Client: Here is the target, an Immunity 53 family protein from Streptomyces: MKIATLDNPGWTVGIDLTETDLEEHDYPHQEINRTAQDWVRAWTAEKTFRAACGPGNLAEALALFRTWATTIAP

And here is the starting nanobody: QWQLVESGGGLVQAGGSLRLSCTASGFTDSILAMGWYRQTAGNEREWVAFILSNGLLLYADSVKGRFTISRDNAKNTVYLQMNSLKPEDTAVYYCAAKAFRGYDLYTYWGQGTPVTVSS

Here is the predicted structure of the unmutated complex.
Amino acid sequence: MKIATLDNPGWTVGIDLTETDLEEHDYPHQEINRTAQDWVRAWTAEKTFRAACGPGNLAEALALFRTWATTIAP
Amino acid sequence: QWQLVESGGGLVQAGGSLRLSCTASGFTDSILAMGWYRQTAGNEREWVAFILSNGLLLYADSVKGRFTISRDNAKNTVYLQMNSLKPEDTAVYYCAAKAFRGYDLYTYWGQGTPVTVSS
């Protein structure tokens, strides 16, 4: 899992799905925009779960992954 | 105080249909997913179908093409339409909601709805 900061401010998340039960599953693009600093985006690309979010939204972004993962691959 | 109120279920012959419903109330944080698990005696609960807050629909392979999950946002209710039922669908079906409590993600459980499919 890779977590990095954004300059405007916020976070990015990348979680490698290769060799997991999630590898063949798709997370459709999700975009939640509440304010300029309160937002979340999530999707899958190239067998990787990706998210980007505002500075206070890291836990929410990780919860989207946990919700999806624990539902399909308990 | 949160609640998950389930209804539906019962006894049906193989090939028949049932519809389950689950209404959520009293949740202070956003619900990220709602759906059903099912459980037979002596086994762990297994997931059946879920609808996520982004509209993603998830179905276990054993129910794809037979079950349909849907949501009525005005009533904060999810429905599981179960068609072409088989004896192996016999289980207790548990409504589940996944939501934040503070910074932690929790699974909240309904009381369980028995479904029996006779051959």

How does it sit?

Consultant: All structures and outcomes here come from computed models of the interface, not from measurements. Numbering is sequential along each chain, without an antibody scheme.

The binder's framework Trp47 rests against target Thr71 and Ile72. In CDR2, Phe50 meets target Thr71, Asn54 meets Gln30, and Leu56 meets Pro28. CDR3 lies along a target helix, with Phe100 on Ala63, Leu105 on Arg66 and Thr67, and Lys98 touching Thr67 while hydrogen bonding to Thr70.

Client: What does K98Y do?

Consultant: Predicted binding is reduced. The mutant cannot be placed reliably, so its contacts are unknown. A rigid ring may be a poor substitute for the flexible lysine that reaches target Thr70.

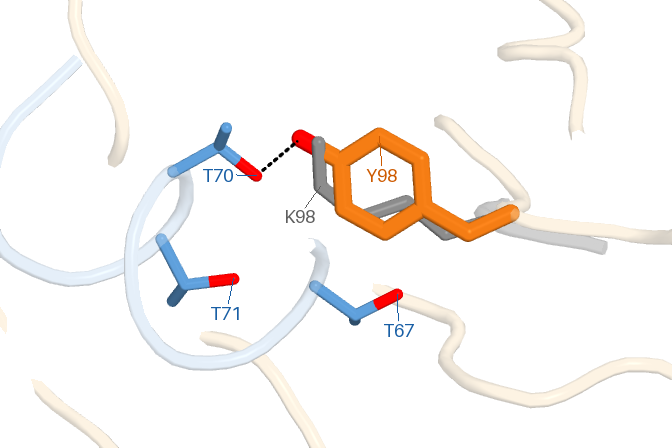
K98Y beside target Thr67, Thr70 and Thr71, with the old side chain gray, the new one orange and target residues blue. The close-ups each come from a single predicted structure, whose polar contacts are dashed; the description keeps to bonds found in a majority of the models.

Client: And L56I+K98L+Y106D?

Consultant: This also reduces predicted binding, leaving the placement uncertain. It reshapes the side chain on target Pro28, removes the amine that bonds to Thr70, and adds charge at CDR3 Tyr106, which has no consistent contact. No single mutation can be blamed.

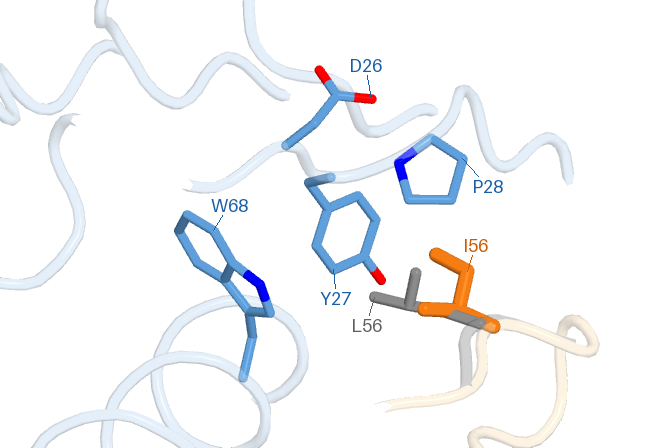
L56I overlaid on the earlier pose, near target Tyr27, Pro28 and Trp68.

Client: What about L32F+L52V+L58N?

Consultant: Predicted binding is reduced. The original leucines make glancing contacts: CDR1 Leu32 with target Ala63 and Thr67, CDR2 Leu52 with Tyr27, and Leu58 with Trp68, Thr71 and Ile72. Without a dependable model of the mutant complex, the cause stays open.

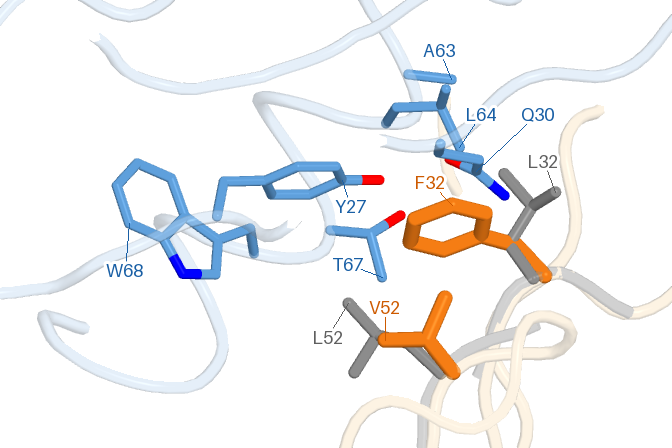
L32F+L52V overlaid on the earlier pose, near target Tyr27, Ala63 and Thr67.

Client: How does N54G fare?

Consultant: It improves predicted binding and becomes the best design so far. The asparagine lies against target Gln30, whereas glycine only brushes Gln30 and Ile32. Contacts alone do not explain the gain; perhaps glycine lets CDR2 turn more comfortably beside this strand.

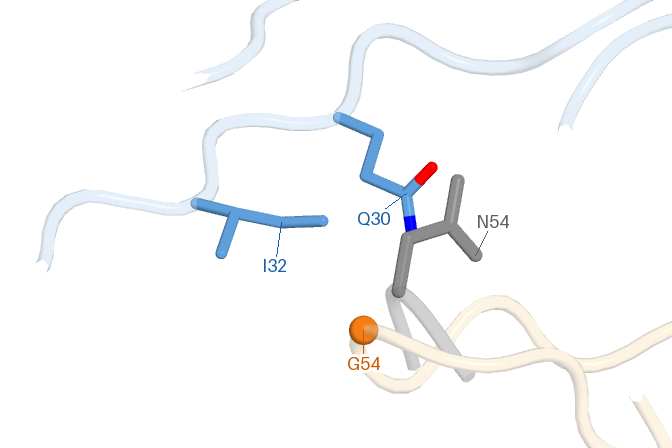
N54G near target Gln30 and Ile32, with the old binder overlaid on the new pose.

Client: With Gly54 in place, what does L52F do?

Consultant: Predicted binding is essentially unchanged. Binder Leu52 now sits against target Thr67, and phenylalanine extends to Trp68 as well. The extra contact brings no clear benefit, and the mutation is not kept.

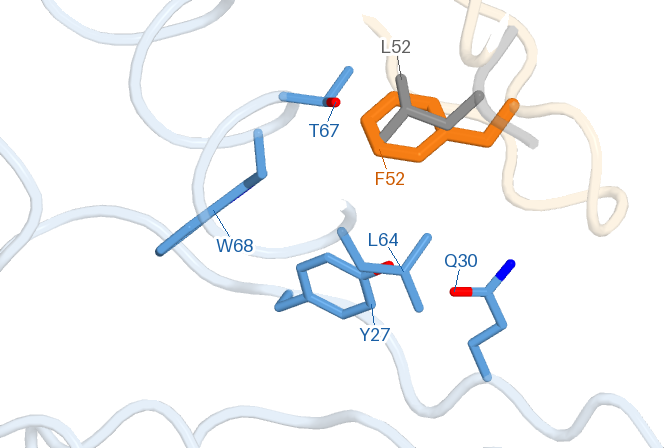
L52F among target Tyr27, Leu64, Thr67 and Trp68.

Client: And its neighbour, S53I?

Consultant: Predicted binding stays about level, so serine remains. It grazes target Gln30, Ile32 and Leu64, while isoleucine makes a backbone hydrogen bond to Gln30, an interaction that does not need a hydrophobic side chain.

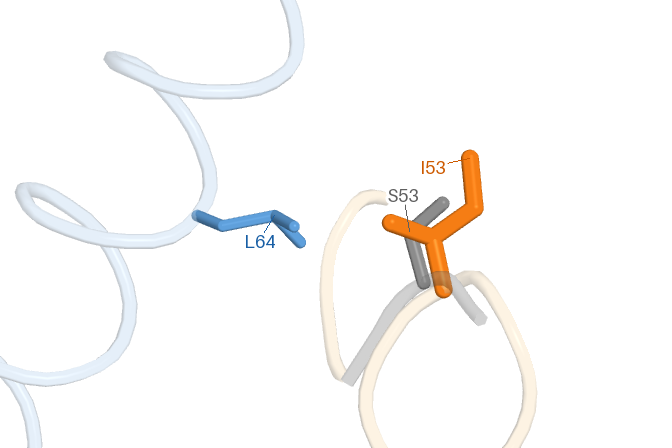
S53I beside target Leu64.

Client: What happens with F100Y in CDR3?

Consultant: There is no appreciable change in predicted binding. Phenylalanine contacts target Ala63 and Arg66. Tyrosine keeps Ala63 and hydrogen bonds to Arg66, while binder Leu105 gains target Thr70. The new bond may merely replace one with water, and Phe100 stays.

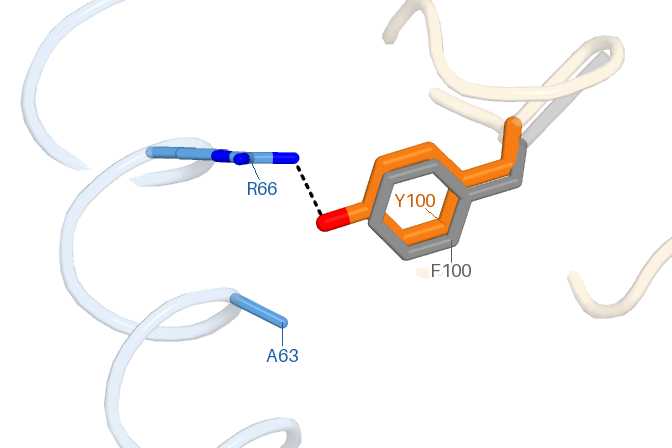
F100Y beside target Ala63 and Arg66.

Client: And F100N?

Consultant: Again, predicted binding is about the same, and the mutation is set aside. Asparagine gives up the ring's packing and only skims target Arg66, suggesting that the ring is dispensable here.

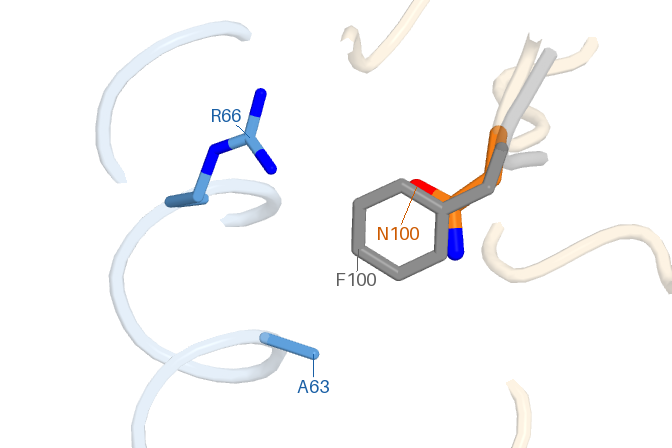
F100N beside target Ala63 and Arg66.

Client: What about L56Q+L58F+F100N?

Consultant: Predicted binding is greatly reduced, with no trustworthy placement. In the best design so far, Leu56 covers target Tyr27 and Pro28, and Leu58 meets Trp68. Since F100N alone is tolerated, suspicion falls on disturbing these hydrophobic CDR2 contacts.

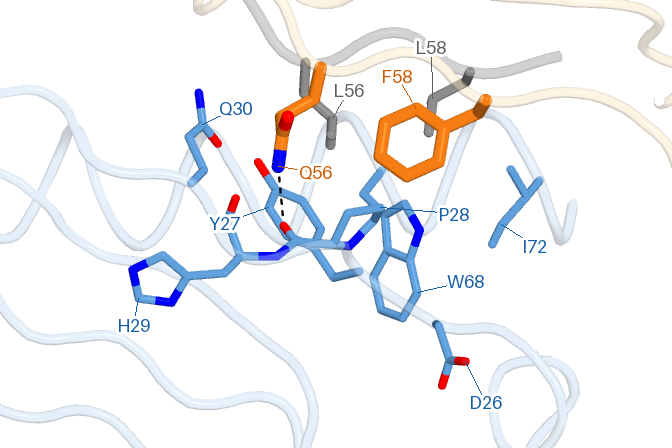
L56Q+L58F near target Tyr27, Pro28, Trp68 and Ile72.

Client: How does K98F do?

Consultant: It sharply reduces predicted binding. Lysine lies against target Thr71 in this background, while phenylalanine's contacts cannot be assigned. Together with K98Y, this suggests that aromatic rings fit poorly beside these helix threonines.

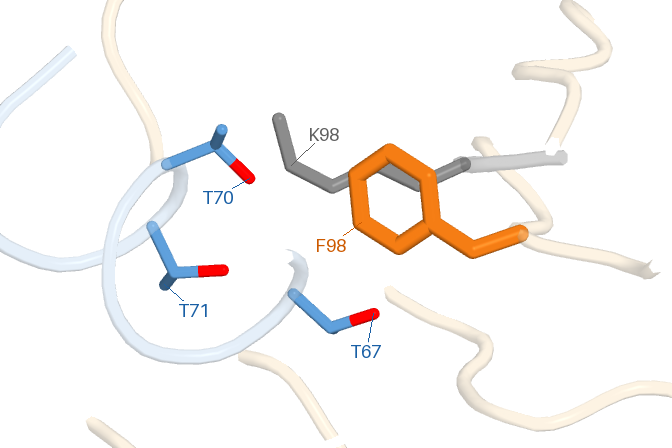
K98F beside target Thr67, Thr70 and Thr71.

Client: And G54A?

Consultant: Predicted binding is reduced, although alanine rests on target Ile32 where glycine only brushes it. Glycine outperforms both alanine and asparagine, which fits a need for backbone freedom or very little bulk.

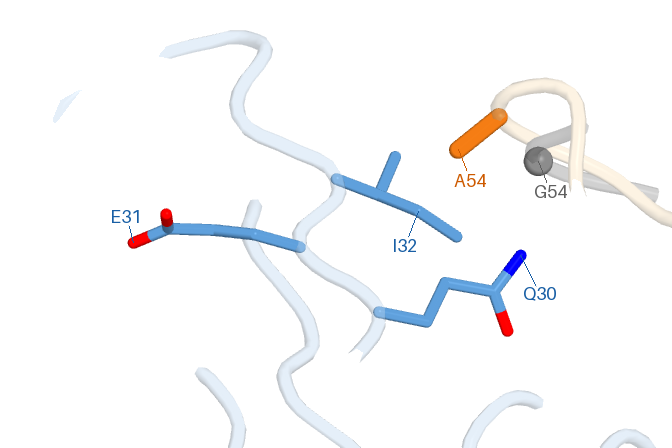
G54A beside target Gln30, Glu31 and Ile32.

Client: What does L56Q do alone?

Consultant: The reduction in predicted binding is large, and the mutant has no reliable position on the target. A polar amide probably suits the rings of target Tyr27 and Pro28 less well than leucine does. This mutation could account for the loss with L56Q+L58F+F100N.

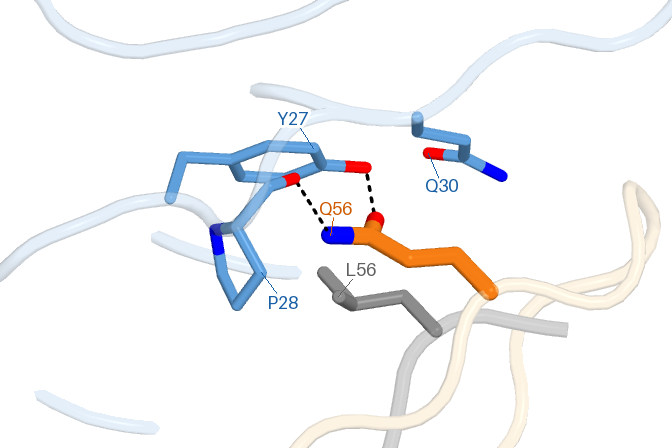
L56Q beside target Tyr27, Pro28 and Gln30.

Client: And L56A?

Consultant: Predicted binding is roughly unchanged, so leucine stays. Alanine contacts target Gln30 instead of Tyr27 and Pro28, but binder Leu52 picks up Tyr27, Leu58 picks up Pro28, and Leu105 gains Thr70. Neighbours apparently compensate when this side chain is small.

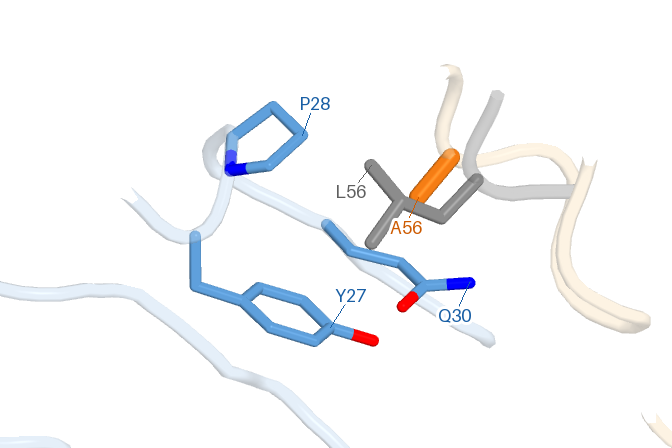
L56A beside target Tyr27, Pro28 and Gln30.

Client: What about F50W+L56Y+F100Y?

Consultant: Predicted binding falls steeply, and no convincing arrangement emerges. F100Y alone is neutral, so larger rings at binder positions 50 and 56 may crowd target Thr71 and the Tyr27–Pro28 loop. Their effects cannot be separated.

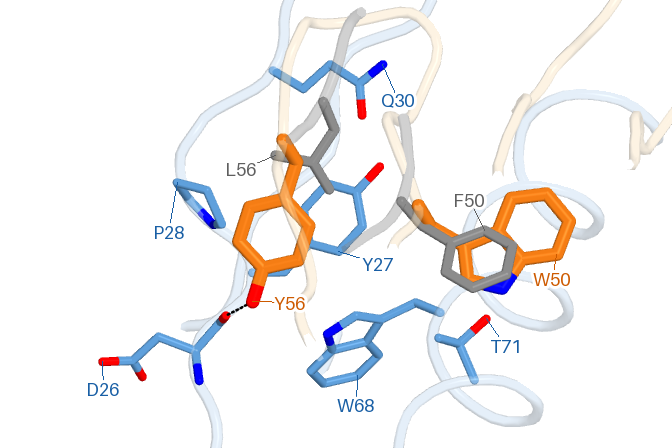
F50W+L56Y near target Tyr27, Pro28, Trp68 and Thr71.

Client: How does L52F+S53I+Y103I fare?

Consultant: Predicted binding is greatly improved, making this the best design so far. Binder Phe52 adds target Trp68 to the existing Thr67 contact. Ile53 settles against target Ile32 and Leu64, which serine only grazes. In CDR3, Ile103 makes a backbone hydrogen bond to target Arg66, replacing tyrosine's faint contact.

Elsewhere, binder Leu56 gains a backbone hydrogen bond to target Gln30, Lys98 meets Thr67 and hydrogen bonds to Thr71, and Leu105 loses Thr67. Better hydrophobic fit may reseat the loops. However, L52F and S53I are each neutral alone and Y103I is never isolated, so the credit belongs to the set.

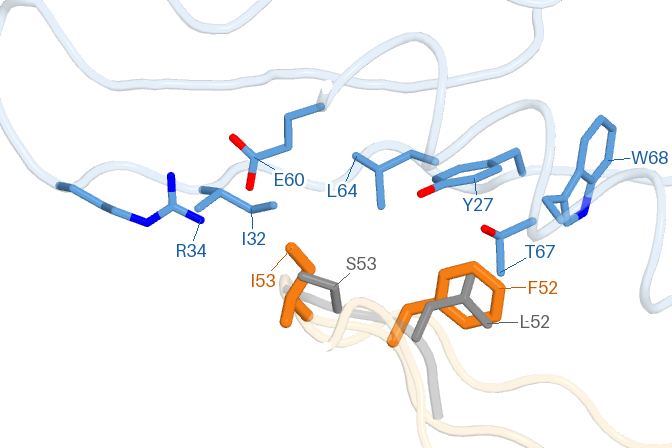
L52F+S53I among target Ile32, Leu64, Thr67 and Trp68.

Client: From there, what does L32K+A33D+G54R do?

Consultant: It greatly reduces predicted binding and leaves the complex unresolved. Beforehand, binder Leu32 rests on target Ala63, Ala33 skims Thr67, and Gly54 brushes the strand from Gln30 to Ile32. Burying new charges could be costly, as could losing glycine, but the causes are entangled.

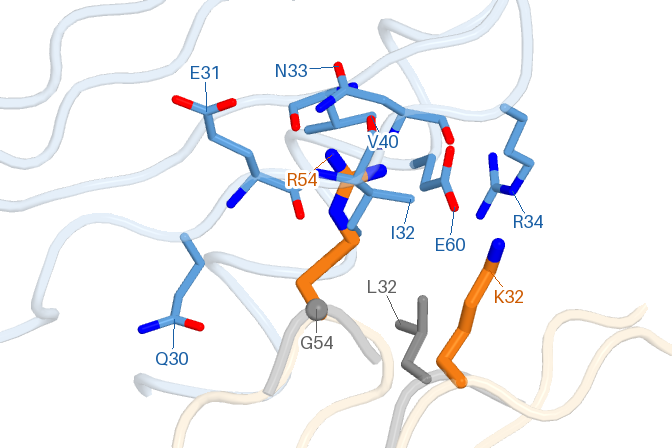
L32K+G54R overlaid on the earlier pose, near target Gln30, Glu31, Ile32 and Glu60.

Client: Which design is best overall?

Consultant: The one carrying L52F+S53I+N54G+Y103I, with a confidently modelled interface and predicted binding greatly improved over the start: QWQLVESGGGLVQAGGSLRLSCTASGFTDSILAMGWYRQTAGNEREWVAFIFIGGLLLYADSVKGRFTISRDNAKNTVYLQMNSLKPEDTAVYYCAAKAFRGIDLYTYWGQGTPVTVSS

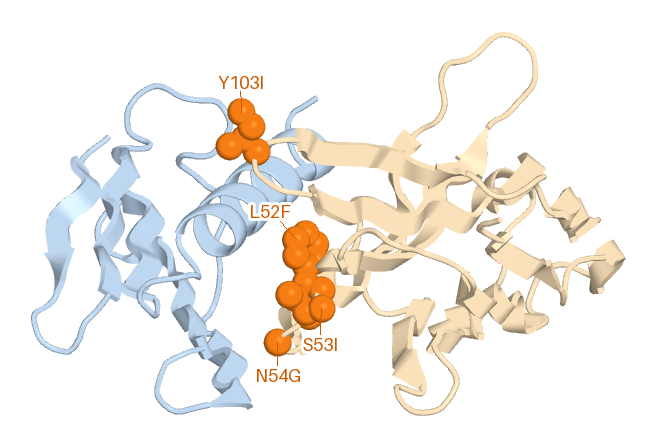
The whole final complex, with the target pale blue, the binder pale orange and side chains that differ from the start as orange spheres.

Client: What does this target want from a binder?

Consultant: The predictions favor broad hydrophobic coverage of its helix: binder Trp47 and Phe50 around target Thr71, Phe52 and Leu58 on Trp68, and Leu32, Phe100 and Leu105 around Ala63. They favor Phe52, Ile53 and Ile103 together, with Ile53 bridging target Ile32 and Leu64, and Ile103 making a backbone bond to Arg66.

On the binder, they also favor glycine at 54, flexible lysine at 98 beside the target's threonines, and leucine at 56 against its loop, though alanine is tolerated. Position 100 accepts tyrosine or asparagine without gain. The models argue against aromatics at 98, glutamine at 56 and added bulk at 54, and, less specifically, against enlarging 50 and 56 together or charging 32, 33 and 54 at once.